The target was a 3-hydroxyacyl-ACP dehydratase from Reichenbachiella, or possibly one domain of it: MKALINRDRITEYIPQKAPIVMIDELLTCTDVEVISQLEVREDNMFVYEGEMTESGLIENIAQTVAAKAGYECHQQQIPVPLGFIGAVSKVSIVQRPKVGSKIRTTVTIKNDVMGIMIISGSSEEDGQPLAHCEMKIMIQQG

The starting binder was this antibody Fv: VH: QVQLVQSGAEVKKPGASVKVSCKAFGYTLTPHYIHWVRQAPGQGLEWVGWILFKNGITRYAQKFQGRVTMTRDTSISTAYMELSRLRSDDTAVYYCAREESSLRNAFDSWGQGTMVTVSS VL: DIQMTQSPSSVSASVGDRVTIACQASQYIMIFLNWYQQRPGKAPQLLIYAASNLHSGVPSRFSGSGSGTDFTLTINSLQPEDFATYYCQQNNDDPYTFGGGTKLEIK

Backbone model:
């Protein structure tokens, strides 16, 4: 699958910069589904003793959501609205990936009403689940 | 309307395990979280955990971590909760409940409950 | 964990009365507060989701309000079938937690 946004350009679509960038590519971006990919590198700030931390997996999901907003607003040539995470829930960490792993993260938009968006995020490596959570994201209205 | 039907009452001794089933009729559970909630006699409601039906990912309340296992069988639209190393204070009615995203994750359907009695 | 404090623990009222039940969260939960009705010997049933939205089939005499940490359930013109225990529940963060319940007794 050819990426919608490659690693060379991903920082144009998210507010994070090196060294805290937690996505390499944006693969899919529709109204209801966003898919990203990341290779776990030893110099990543969320890597400890050769494995990505639980916090790193959650940050990867968050940046996947941020990339959706960046991509959509870029396509429409409008400013990205401010958003922040109001809650993280339904956290399940199945396994922490090792350096060299390629993580595929899928975010689904489950509900988006009155400035509160509920998303479901799941990450996997080669079809094996790594992490899951939901996030309640508050979008600042103009 | 979704109907969730649970397995029948169980009487167990301390140290044993119990497995409660929750079957959906006429509807898929695939996109839903299925929660388990218990209620000791004369007490309020206590959340035990959830399972995401489509892929089997779970999360348990810390109190039950290490003693509870939630599973499902997609072919028969059935979720399961197994509680091990039972104690007398695990005596409760155990409910399954379906979470509905269109109702902002409220529990829109509940099973009828399964009484689990733990006594020596 | 988010603790849900529900008051009163019980109330006795007559048919036709207005009853208000309060629920307070130990931390900010936005609007993610649900109300359930549990009749004796039955499973809970959803009344109100996201603080103020009536679930399908719930009579209009039920209403909910609040946001943040303070929420109320109001029953206008109490009916005999409203004899039940009422629970609030937050579903903002894991673990999802319930209030202690309010037992409504109708004279």

The site lay across the target's strands and adjoining loops. It offered charged and polar residues, including K90, K110, H132, E134 and K136, along with hydrophobic ones such as V113, I116 and I118. Numbering runs sequentially along each chain rather than by an antibody scheme. Every structure and outcome I'll describe was predicted by a model, and none was measured at the bench.

The first candidate changed Y to W at heavy-chain position 33 and N to D at heavy-chain position 105. It ranked far lower than the start. The tyrosine had rested against target K90 and hydrogen-bonded to H132 and E134, while the asparagine had also bonded to E134. The new complex could not be placed reliably. A bulkier ring or an acid near target E134 might have been responsible.

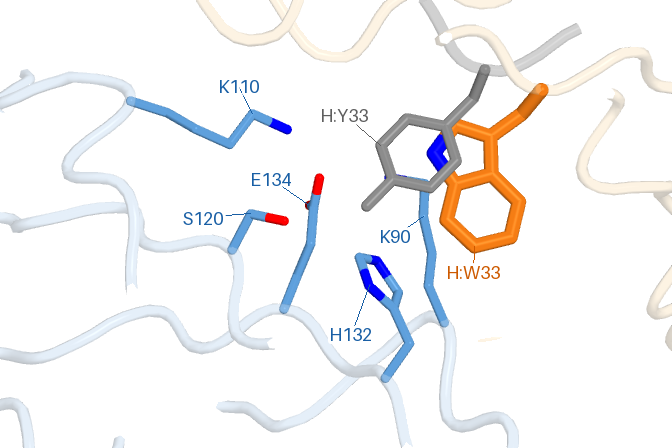
Y to W at heavy-chain position 33, with the old side chain gray, the new one orange, and target K90, K110, H132 and E134 blue. These views use one predicted model apiece and draw its polar contacts as dashes; the description keeps to bonds found in a majority of the models.

Next came H to Y at heavy-chain position 32 with S to T at heavy-chain position 101, a pair predicted to be harmless but no help. Position 32 had no consistent target partner either way. Threonine only grazed target K110, where serine had packed, and contacts with target V113 and I116 disappeared elsewhere. The start remained the working design.

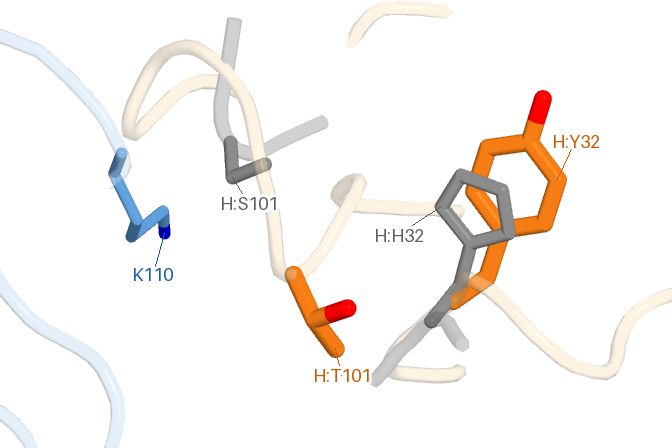
Heavy-chain S to T at position 101 and H to Y at position 32, with target K110 and the old binder overlaid on the new pose.

Changing R to Y at heavy-chain position 59 and D to Y at light-chain position 94 gave a much poorer predicted binder. Both original residues had hydrogen-bonded to the target backbone, arginine at V91 and aspartate at K90 and V91. Losing those bonds may have mattered, but no dependable pose emerged, and the two effects could not be separated.

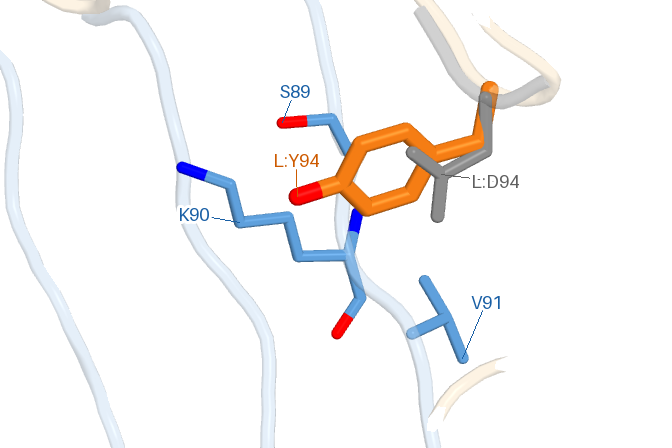
D to Y at light-chain position 94, overlaid on the earlier pose beside target S89, K90 and V91.

With L to I at heavy-chain position 52 and S to D at heavy-chain position 101, the ranking hardly moved. Isoleucine sat more fully against target H132, and aspartate formed a salt bridge with target K110. However, the light chain lost a contact with target I116 and a hydrogen bond to K136, perhaps cancelling the gains. Neither change was kept.

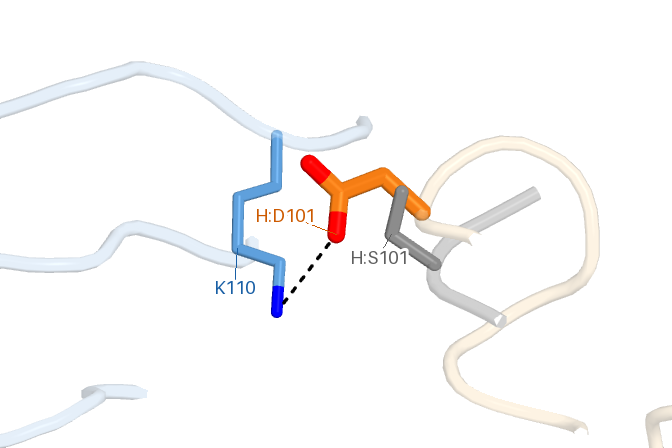
S to D at heavy-chain position 101, beside target K110.

Y to Q at heavy-chain position 33, made alone, was predicted to destabilize the complex severely. Glutamine can form hydrogen bonds, but it apparently could not replace the tyrosine's combination of packing and bonding around target K90, H132 and E134. The pose was too uncertain to say more.

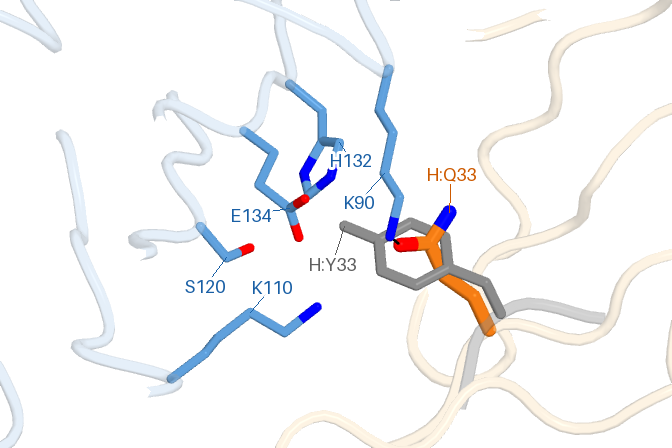
Y to Q at heavy-chain position 33, with target K90, K110, H132 and E134.

R to L at heavy-chain position 104 produced a better predicted binder. Arginine had leaned on target V113, and leucine met both V113 and N111. A compact hydrophobic side chain probably suited the valine's surroundings better than a long, charged one. Although light-chain N91 lost its backbone hydrogen bond to target K136, this became the working design.

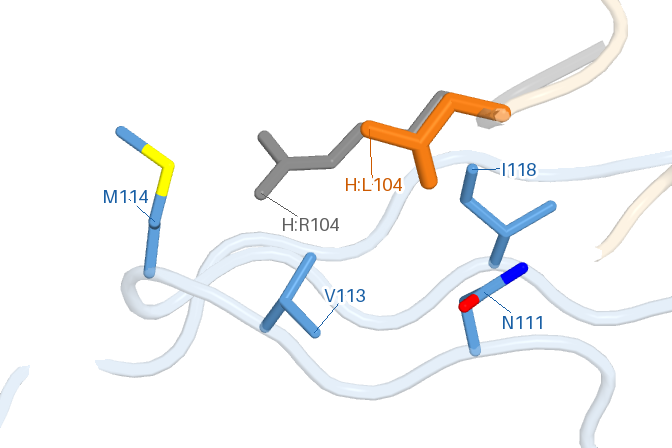
R to L at heavy-chain position 104, among target N111, V113, M114 and I118.

On that background, S to D at heavy-chain position 102 and F to I at heavy-chain position 107 were together predicted to be helpful. Their own contacts did not explain why: position 102 only brushed target N111 before and after, and position 107 had no lasting target contact. Elsewhere, light-chain N91 regained its bond to target K136, and light-chain D94 engaged target S89 and the V91 backbone. The effect may have been indirect, and both changes were carried forward.

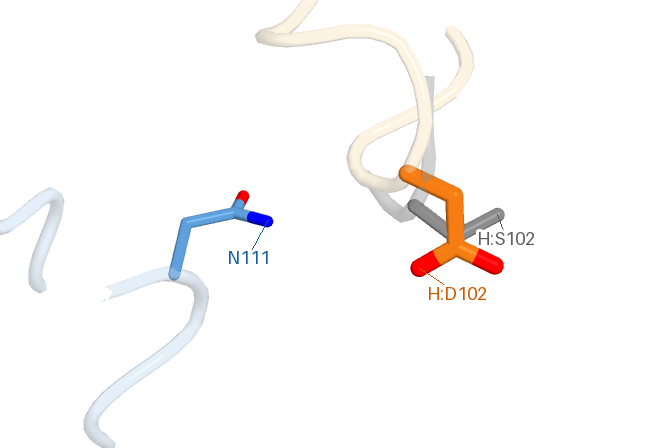
S to D at heavy-chain position 102, near target N111.

Y to D at heavy-chain position 33 ranked about level with the working design. The ring's packing and hydrogen bonds gave way to salt bridges with target K90 and K110, although the new acid lay near the like charge of target E134. Charge pairing plausibly compensated for the ring in a way that neutral glutamine could not. The tyrosine stayed.

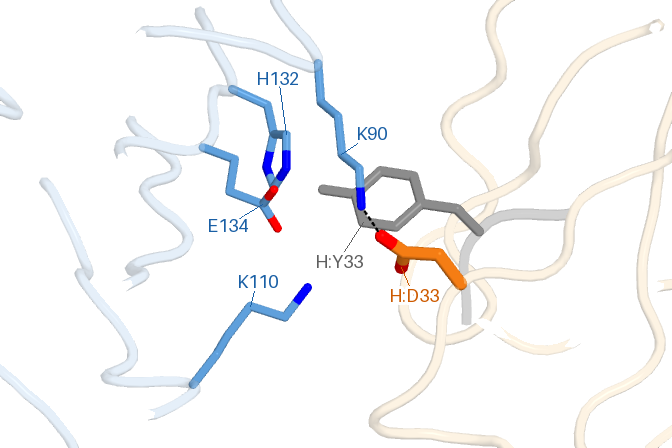
Y to D at heavy-chain position 33, with target K90, K110, H132 and E134.

What about D to N at light-chain position 94? That candidate was expected to be a much weaker binder. Aspartate had touched target S89 and hydrogen-bonded to the backbone of K90 and V91, whereas asparagine merely rested against K90. The side chains are similar in size, which suggested that this stretch of backbone needed the carboxylate as a hydrogen-bond acceptor.

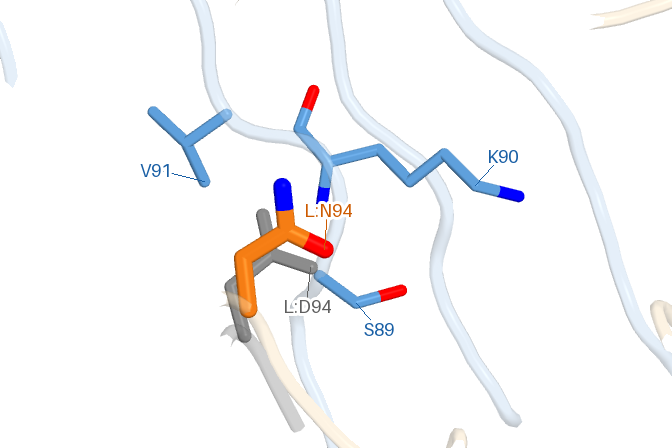
D to N at light-chain position 94, beside target S89, K90 and V91.

The following candidate combined E to D at heavy-chain position 100 with N to L at heavy-chain position 105, and it ranked lower. Neither acid at position 100 engaged the target consistently. Position 105 traded a hydrogen bond to target E134 for packing against I118. That may have been a poor exchange, though the shorter acid could also have affected the loop.

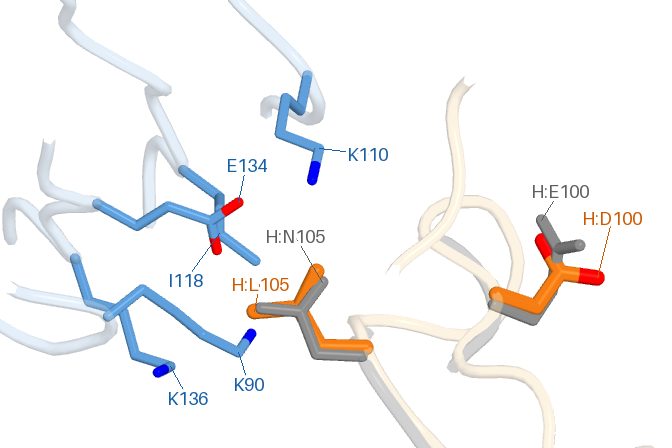
Heavy-chain N to L at position 105 and E to D at position 100, with target K90, K110, I118, E134 and K136.

L to S at heavy-chain position 52 and I to T at heavy-chain position 57 were predicted to be roughly neutral. Both positions lost touch with target H132, and heavy-chain Y33 let go of target E134, while heavy-chain L104 reached target I118. The lost contacts seemed dispensable or replaceable, and the working design stood.

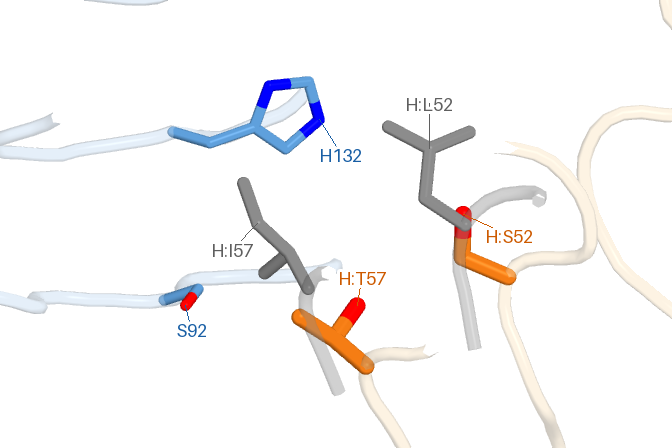
Heavy-chain I to T at position 57 and L to S at position 52, with target S92 and H132.

N to L at light-chain position 92 was predicted to stabilize the complex. The hydrogen bond to target K136 survived, since it came from the binder's backbone, and leucine added a hydrophobic contact with target A87. Nearby, light-chain D93 settled against target S89 and light-chain D94 against K90, though light-chain M30 and N91 lost contacts with target K136. The added packing probably outweighed the losses, and this became the working design.

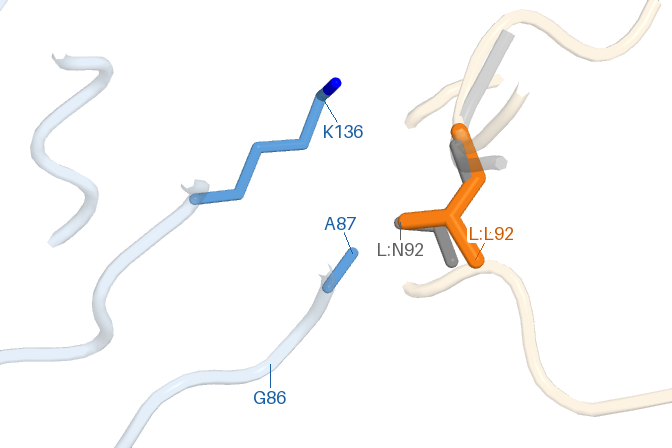
N to L at light-chain position 92, with target G86, A87 and K136.

E to D at heavy-chain position 99 made a far poorer predicted binder. The salt bridge to target K90 persisted, and the acid no longer sat close to target E134. Yet light-chain D94 and Y96 both lost their hydrogen bonds to K90. The shorter side chain may have upset the whole arrangement around that lysine.

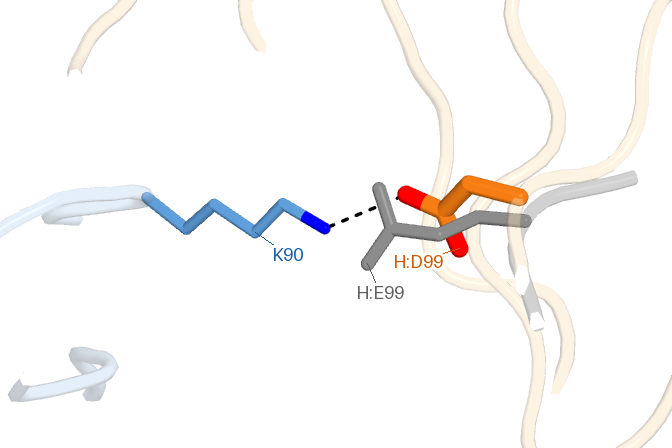
E to D at heavy-chain position 99, beside target K90.

S to L at heavy-chain position 101 was predicted to be harmful. Leucine preserved the contact with target K110 and the bond from its own backbone to N111, and it added packing against N111 and I118. Those contacts did not account for the decline.

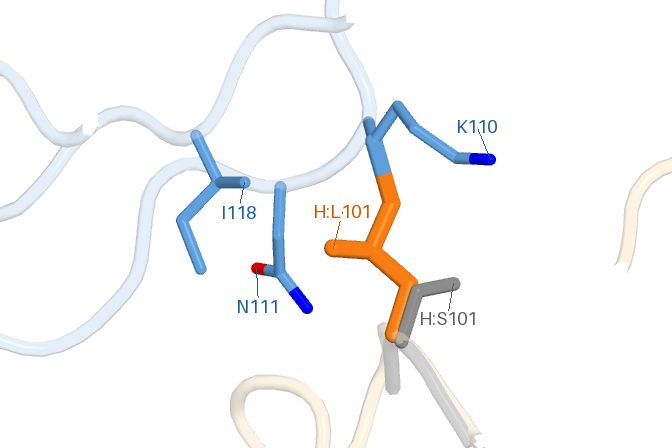
S to L at heavy-chain position 101, with target K110, N111 and I118.

After F to D at light-chain position 32, the candidate ranked far lower. Phenylalanine had lain against target I116 and K136. Aspartate formed a salt bridge with K136 but gave up that packing, and light-chain L92 lost its hold on target A87 and K136. Here a charge pair apparently could not replace the ring's broad nonpolar face.

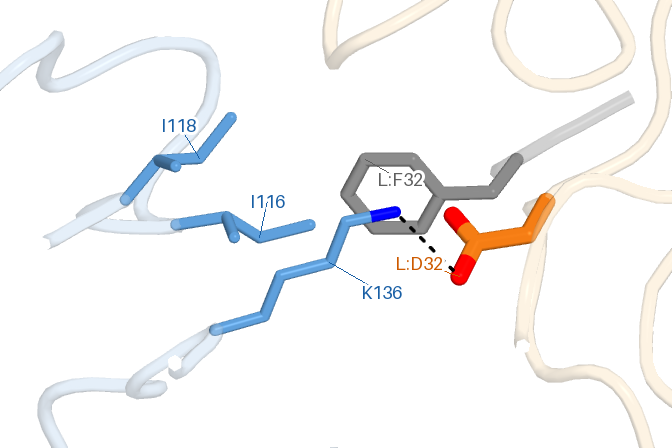
F to D at light-chain position 32, with target I116, I118 and K136.

The best design therefore carried heavy-chain L104, D102 and I107, together with light-chain L92. It ranked far higher than the start, and its interface was predicted with moderate confidence. Its sequence was: VH: QVQLVQSGAEVKKPGASVKVSCKAFGYTLTPHYIHWVRQAPGQGLEWVGWILFKNGITRYAQKFQGRVTMTRDTSISTAYMELSRLRSDDTAVYYCAREESDLLNAIDSWGQGTMVTVSS VL: DIQMTQSPSSVSASVGDRVTIACQASQYIMIFLNWYQQRPGKAPQLLIYAASNLHSGVPSRFSGSGSGTDFTLTINSLQPEDFATYYCQQNLDDPYTFGGGTKLEIK

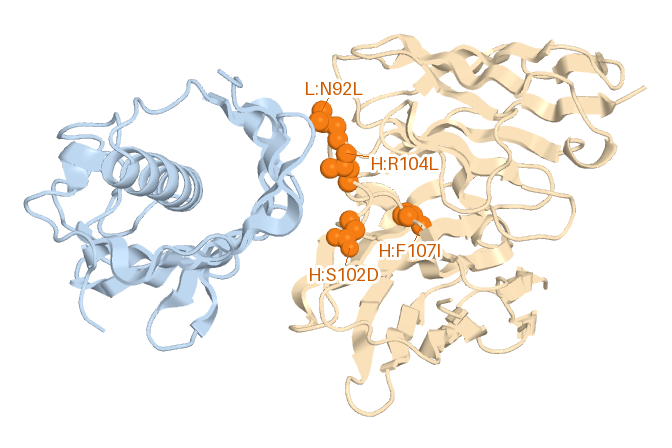
The final complex, with the target pale blue, the binder pale orange, and side chains that differ from the start as orange spheres.

So what did this target want from a binder? Around target K90, the predictions favored precisely placed acids: a full-length glutamate at heavy-chain position 99 and an aspartate at light-chain position 94, with heavy-chain W50 and light-chain Y96 meeting the same lysine. Heavy-chain position 33 could be a tyrosine that packed and hydrogen-bonded, or an aspartate that paired with the target's lysines. Asparagine looked preferable at heavy-chain position 105, opposite target E134, though it was never changed alone.

Elsewhere, the predictions favored nonpolar side chains: heavy-chain L104 against target V113, light-chain L92 against target A87, and light-chain F32 across target I116 and K136. They also supported heavy-chain D102 and I107 as a pair. They argued against shortening heavy-chain E99, neutralizing light-chain D94, trading light-chain F32 for an acid, or giving the heavy chain glutamine at position 33 or leucine at position 101. An added salt bridge or extra packing did not, by itself, guarantee a better predicted binder.